Side-chain changes in a minibinder against a bacterial aldolase

The target is 2,4-dihydroxyhept-2-ene-1,7-dioic acid aldolase from Alphaproteobacteria.

Target sequence: MMEATGHFATEHGQKYLAQLCKHFSHKIEVEYSERHGECRFEIGTAVLDAEPGALAIKVAAEDAERLHQVKAVVEDHLVRFAFREPGRSVNWSA

Starting minibinder: QFFENFDDLSEEQQKKLYDTYMAVYFDEFVKYLESQGLPPEFSDRNFFEFLKYDVPEYKKILSEI

Modelled complex:
Amino acid sequence: MMEATGHFATEHGQKYLAQLCKHFSHKIEVEYSERHGECRFEIGTAVLDAEPGALAIKVAAEDAERLHQVKAVVEDHLVRFAFREPGRSVNWSA
Amino acid sequence: QFFENFDDLSEEQQKKLYDTYMAVYFDEFVKYLESQGLPPEFSDRNFFEFLKYDVPEYKKILSEI
Repeated sequence: MMEATGHFATEHGQKYLAQLCKHFSHKIEVEYSERHGECRFEIGTAVLDAEPGALAIKVAAEDAERLHQVKAVVEDHLVRFAFREPGRSVNWSA
Repeated sequence: QFFENFDDLSEEQQKKLYDTYMAVYFDEFVKYLESQGLPPEFSDRNFFEFLKYDVPEYKKILSEI
């Protein structure tokens, strides 16, 4: 089991969390509230927490390839929902 | 009420349209942008144009904002 944590600096974390979870809920198992969301992709999981000043993202997968794919899926959608804040990306930890 | 042009919407209506419906139409909007032959650019205007031309529920959606 491999894990990573990322932070997306924003004051709109609750909005983006809702948009991400609403979108994914049509495709996969998702549970979410105003500040917390859990997405179960076939390839791994993403946990989202809206914090003051950031959207925190925790991803987990069985191997590095799947972990990379979960990171990519979440970040690609997030930056598009956040088009009004261009040039931002997720700061992933190792 | 029905709007034929993006500029007929107020800035708040433009934002409300995107913020309300983008989560529903994300995949279709990406395909629409790709069909335009340029690198996809997400914007309130492009999302409005997508809804106008490709989404059958367009008039209903606009009547609600």

None of these binders was made or assayed; all structures and binding effects are computed predictions.

What happens with S to N at position 43, in a binder loop? The variant ranks about the same. Serine only grazes the target's F83, while the longer asparagine rests against it, to no apparent benefit. The starting sequence remains the working design.

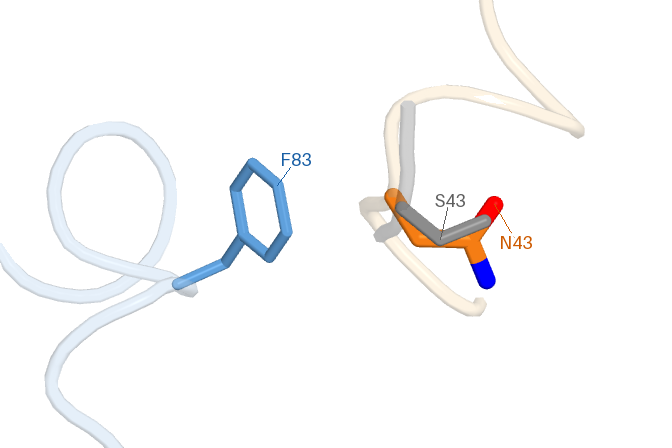
S to N at position 43 beside target F83, with the old side chain gray, the new one orange and the target residue blue. Here and below, any dashes link polar atoms that lie close in one sampled model; some don't hold up in repeat predictions, and the text doesn't count them.

How does the first helix take K to R at position 15, D to E at 19 and D to G at 27? Together they are predicted to weaken binding greatly. Binder K15 lay against target R84, D19 formed salt bridges with target K15 and R84, and D27 paired with target K27. Glycine removes a charge and may loosen the helix, but the variant cannot be placed reliably, and no single change can be blamed.

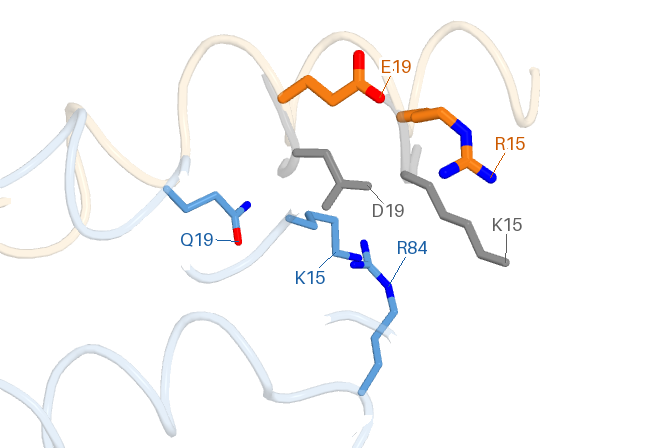
D to E at 19 and K to R at 15, overlaid on the earlier pose near target K15, Q19 and R84.

What about S to L at position 43? It ranks far worse, with no dependable binding arrangement. Since serine and asparagine both serve, this loop may need a polar residue, though serine's faint contact with target F83 offers little explanation.

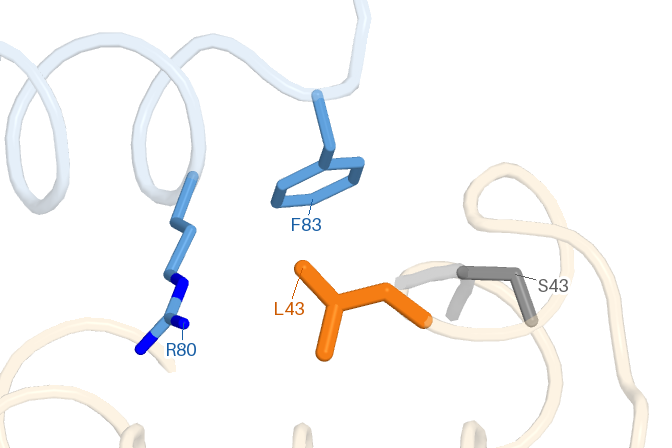
S to L at position 43, with target R80 and F83.

What does M to W at position 22, in the first helix, do? It underperforms in silico. Methionine lay against the target's F81, and the bulky, rigid tryptophan may crowd that spot, although its placement is uncertain.

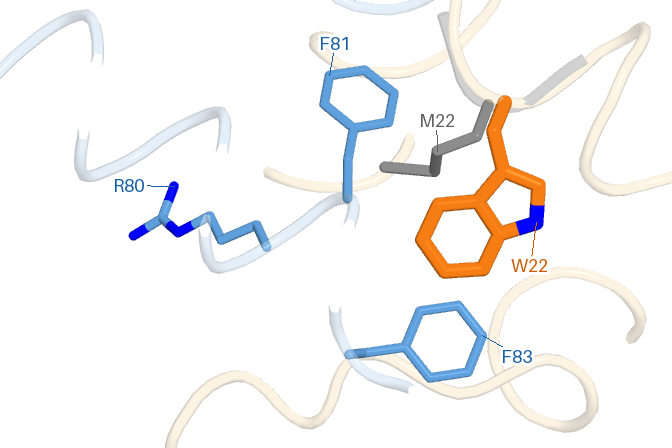
M to W at position 22, with target R80, F81 and F83.

And Y to F at position 18, one helical turn away? This is predicted to strengthen binding greatly, and it becomes the working design. The ring stays against target F83, while the hydrogen bond to the backbone of target R80 goes with the hydroxyl. Perhaps that bond did not repay the cost of taking a polar group out of water.

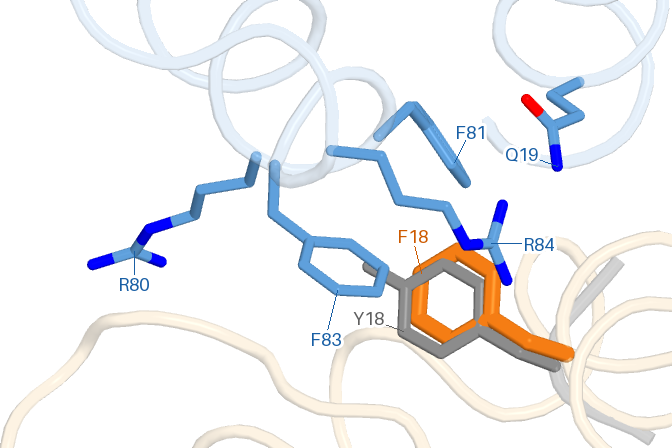
Y to F at position 18, with target R80, F81, F83 and R84.

What follows from K to G at position 15, F to K at 18 and A to R at 23? The combination is computed to be highly unfavorable, and no clear pose emerges. Before, binder K15 met target R84, F18 met target F83, and A23 nestled among target Q19, K22, H23 and F81. New positive charges probably suit this basic surface poorly, but the effects cannot be separated.

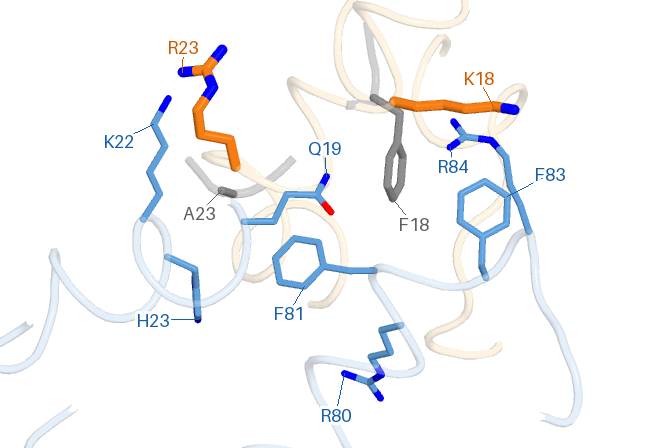
A to R at 23 and F to K at 18, overlaid on the earlier pose near target K22, H23, F81 and F83.

How about A to G at position 23, S to A at 43 and D to Q at 44? This variant ranks far worse and has no trustworthy fit. Glycine gives up the methyl group near target F81, and glutamine lacks the charge that paired D44, in the binder's second helix, with target R84. Either loss could matter, as could the loop change.

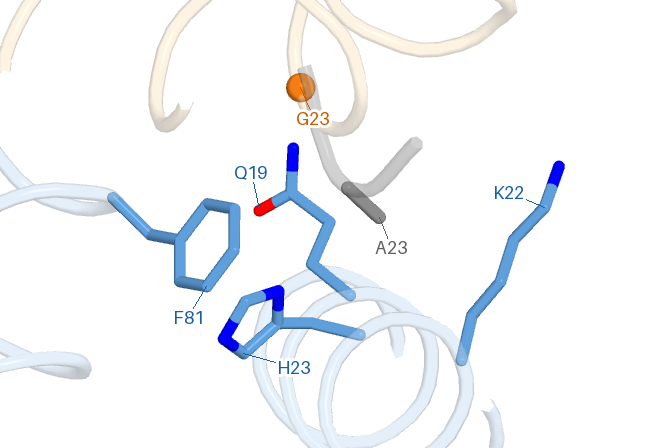
A to G at 23, overlaid on the earlier pose near target Q19, K22, H23 and F81.

Where do A to H at position 23, V to D at 24 and Y to K at 53 lead? The variant outperforms the working design in silico, and all three changes are carried forward. Binder H23 sits against target K22, H23 and F81, without alanine's contact with target Q19 or backbone hydrogen bond to target H23. Where valine brushed target K22, D24 hydrogen-bonds to target H26. Position 53 makes no lasting contact either way. No change can be credited alone.

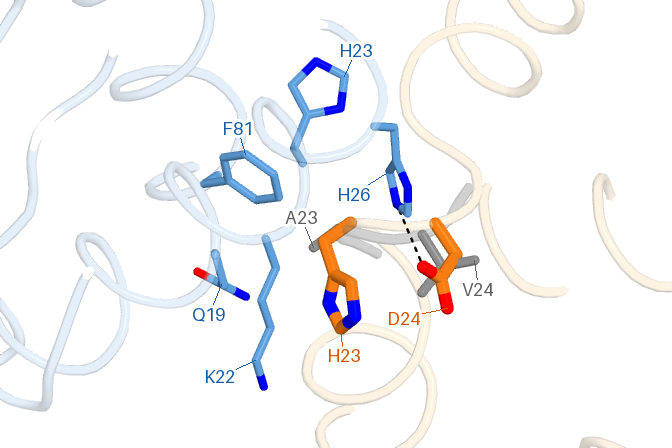
A to H at 23 and V to D at 24, with target K22, H23, H26 and F81.

What is the effect of D to A at position 19, D to S at 27 and F to V at 42? Predicted binding weakens sharply, leaving the pose unresolved. The acids that paired with target K15, R84 and K27 are gone, as is the loop's ring that lay against target R80 and F83. Lost charge pairing and lost packing may both contribute.

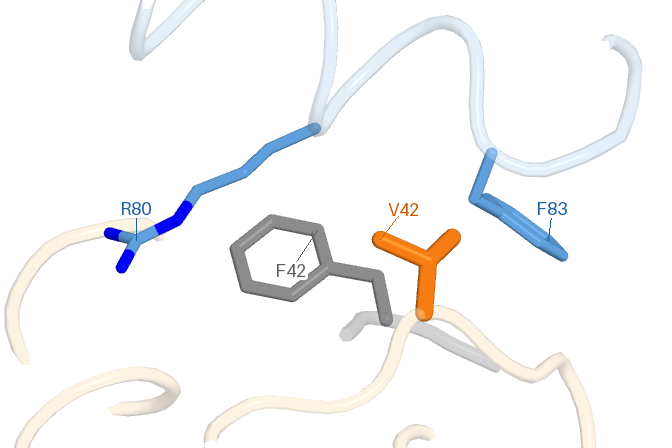
F to V at 42, overlaid on the earlier pose near target R80 and F83.

And D to Y at position 19 alone? It ranks far worse, with no convincing placement. A large neutral ring cannot reproduce aspartate's salt bridges to target K15 and R84, which suggests that this site needs a compact acid.

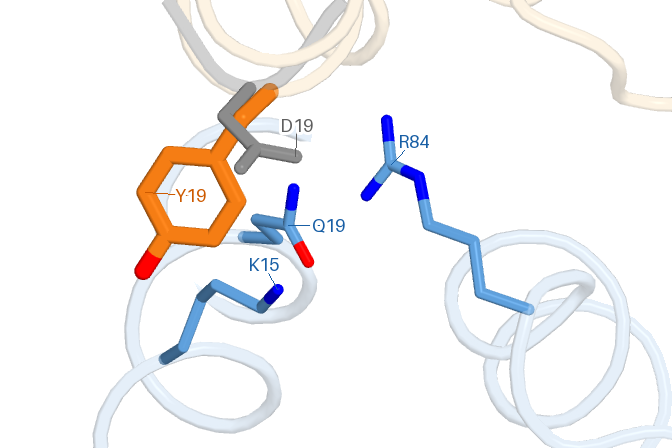
D to Y at 19, overlaid on the earlier pose near target K15, Q19 and R84.

What comes of K to E at position 15, H to D at 23 and D to E at 44? The set underperforms badly in silico. Yet binder E15 still touches target R84, E44 keeps the salt bridge to it, and D23 retains its packing while adding a salt bridge to target K22 and a backbone hydrogen bond to target H23. These contacts do not explain the drop.

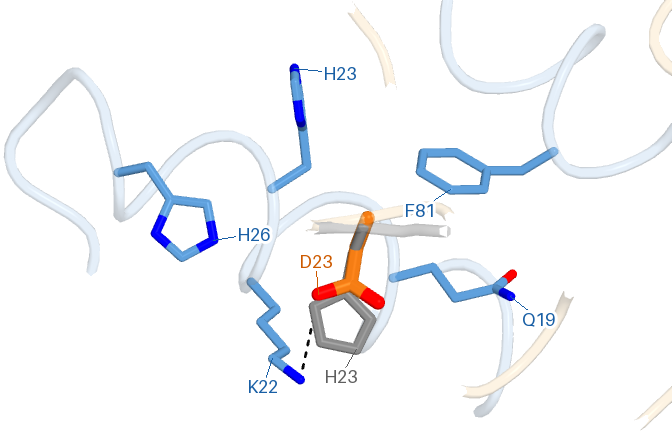
H to D at position 23, with target K22, H23, H26 and F81.

How does H to N at position 23 fare? It is computed to be strongly unfavorable, and the binding geometry becomes uncertain. Asparagine may be too polar to replace the histidine ring against target K22, H23 and F81, a site that also accommodated alanine.

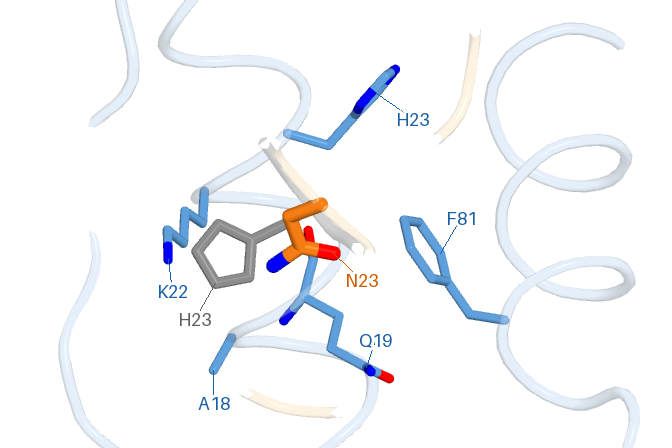
H to N at position 23, with target Q19, K22, H23 and F81.

What of H to D at position 23 by itself? The variant ranks far worse. Aspartate gains a salt bridge to target K22 and stays against target H23, but loses touch with target F81. The cost of partly burying a charge may outweigh the new pairing.

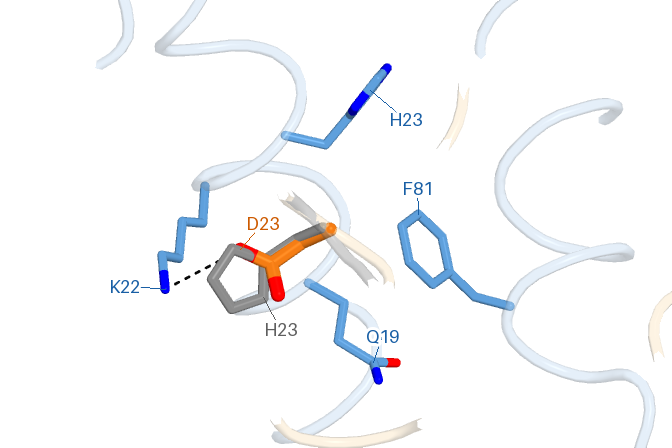
H to D at position 23, with target Q19, K22, H23 and F81.

What happens with D to I at position 24? Predicted binding is essentially unchanged, and the working design keeps D24. Isoleucine only skims target H26, losing the hydrogen bond there. Binder H23 leaves target F81 and hydrogen-bonds to target H26 and, through the backbone, target H23, while D19 gains a hydrogen bond to target Q19. These shifts may offset one another.

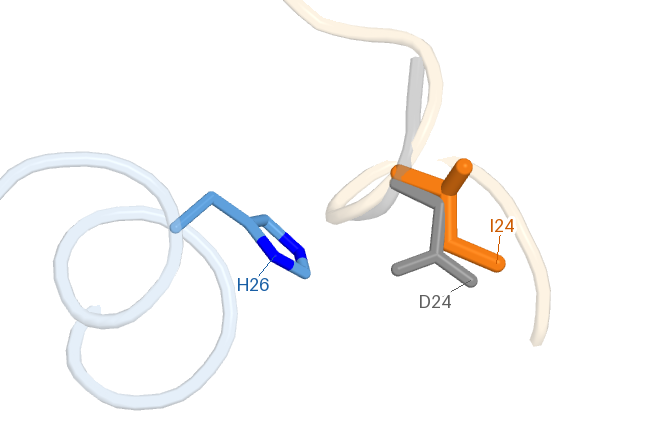
D to I at position 24, with target H26.

And D to F at position 44? This is predicted to weaken binding severely, and the model settles on no reliable pose. Aspartate lay against target F83 and paired with target R84. Phenylalanine could supply packing but no charge, so the missing salt bridge or the added bulk is a plausible cause.

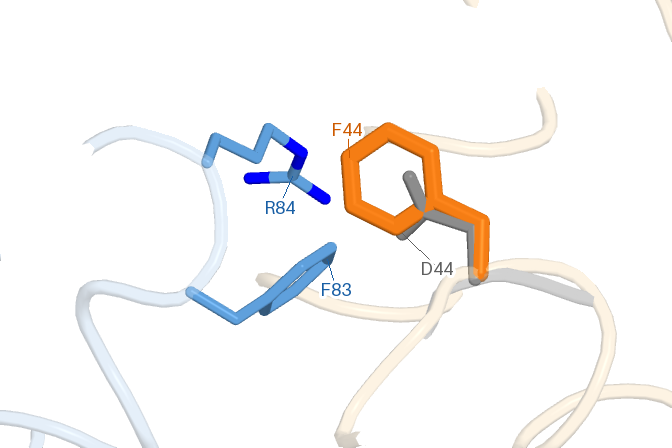
D to F at 44, overlaid on the earlier pose near target F83 and R84.

What does M to A at position 22 do? It ranks far better and joins the working design. Alanine scarcely reaches target F81, where methionine packed, but binder K15 gains a backbone hydrogen bond to target R84. Given that tryptophan ranked worse here, a small side chain may let the helix seat more comfortably.

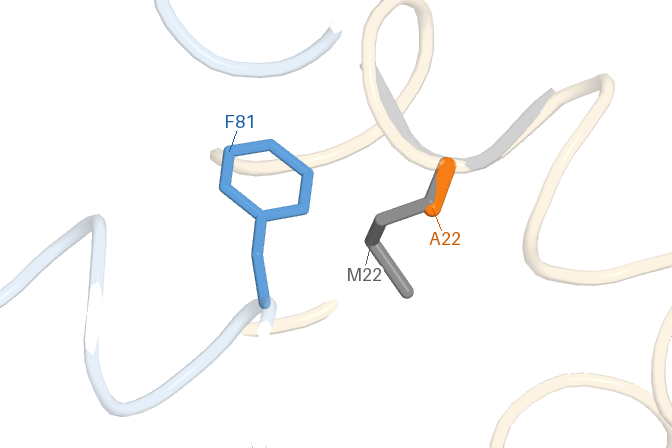
M to A at position 22, with target F81.

How does the loop take P to W at position 40? The variant underperforms by a wide margin in silico and cannot be positioned with confidence. Proline made only glancing contact with target R80, so the cause may be an altered loop shape or tryptophan's size.

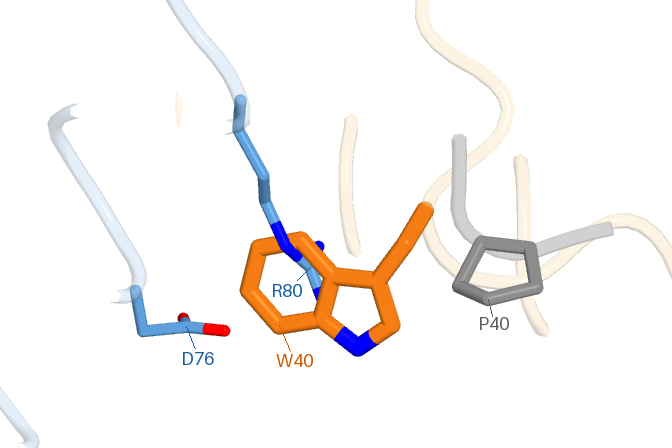
P to W at 40, overlaid on the earlier pose near target D76 and R80.

The best design overall carries F18, A22, H23, D24 and K53. It ranks far better than the start, and its interface is predicted with confidence.

Final sequence: QFFENFDDLSEEQQKKLFDTYAHDYFDEFVKYLESQGLPPEFSDRNFFEFLKKDVPEYKKILSEI

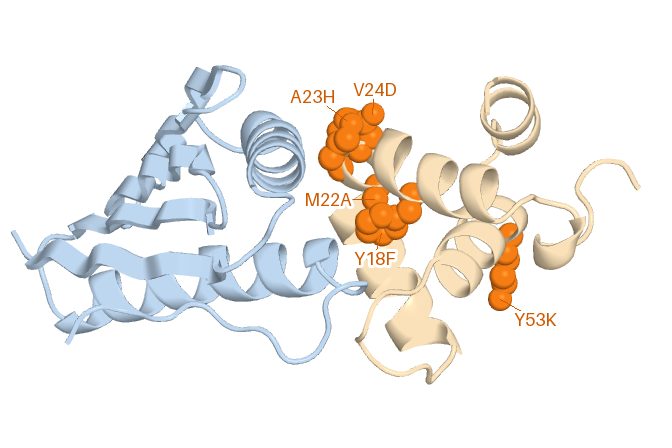
The final complex, with the target pale blue, the binder pale orange and side chains that differ from the start as orange spheres.

What, then, does this target want? The predictions favor acids facing its basic residues: binder D19 at target K15 and R84, D44 at target R84, and D27 at target K27. Single changes support the first two, whereas D27 was altered only alongside others. They also favor aromatic packing, with phenylalanine rather than tyrosine at binder position 18, against target F81 and F83. Binder F26 lies on target H23, H77, R80 and F81, F42 on target R80 and F83, and binder K15 on target R84, though none of these was varied alone.

Around that core, the predictions favor a small residue at binder position 22, histidine over asparagine or aspartate at 23, proline at 40, and serine or asparagine at 43, while 24 accepts aspartate or isoleucine. They disfavor large rings at 19, 22, 40 and 44, and leucine at 43. An added contact is no guarantee of a better rank: the largest predicted gains come from trimming a side chain.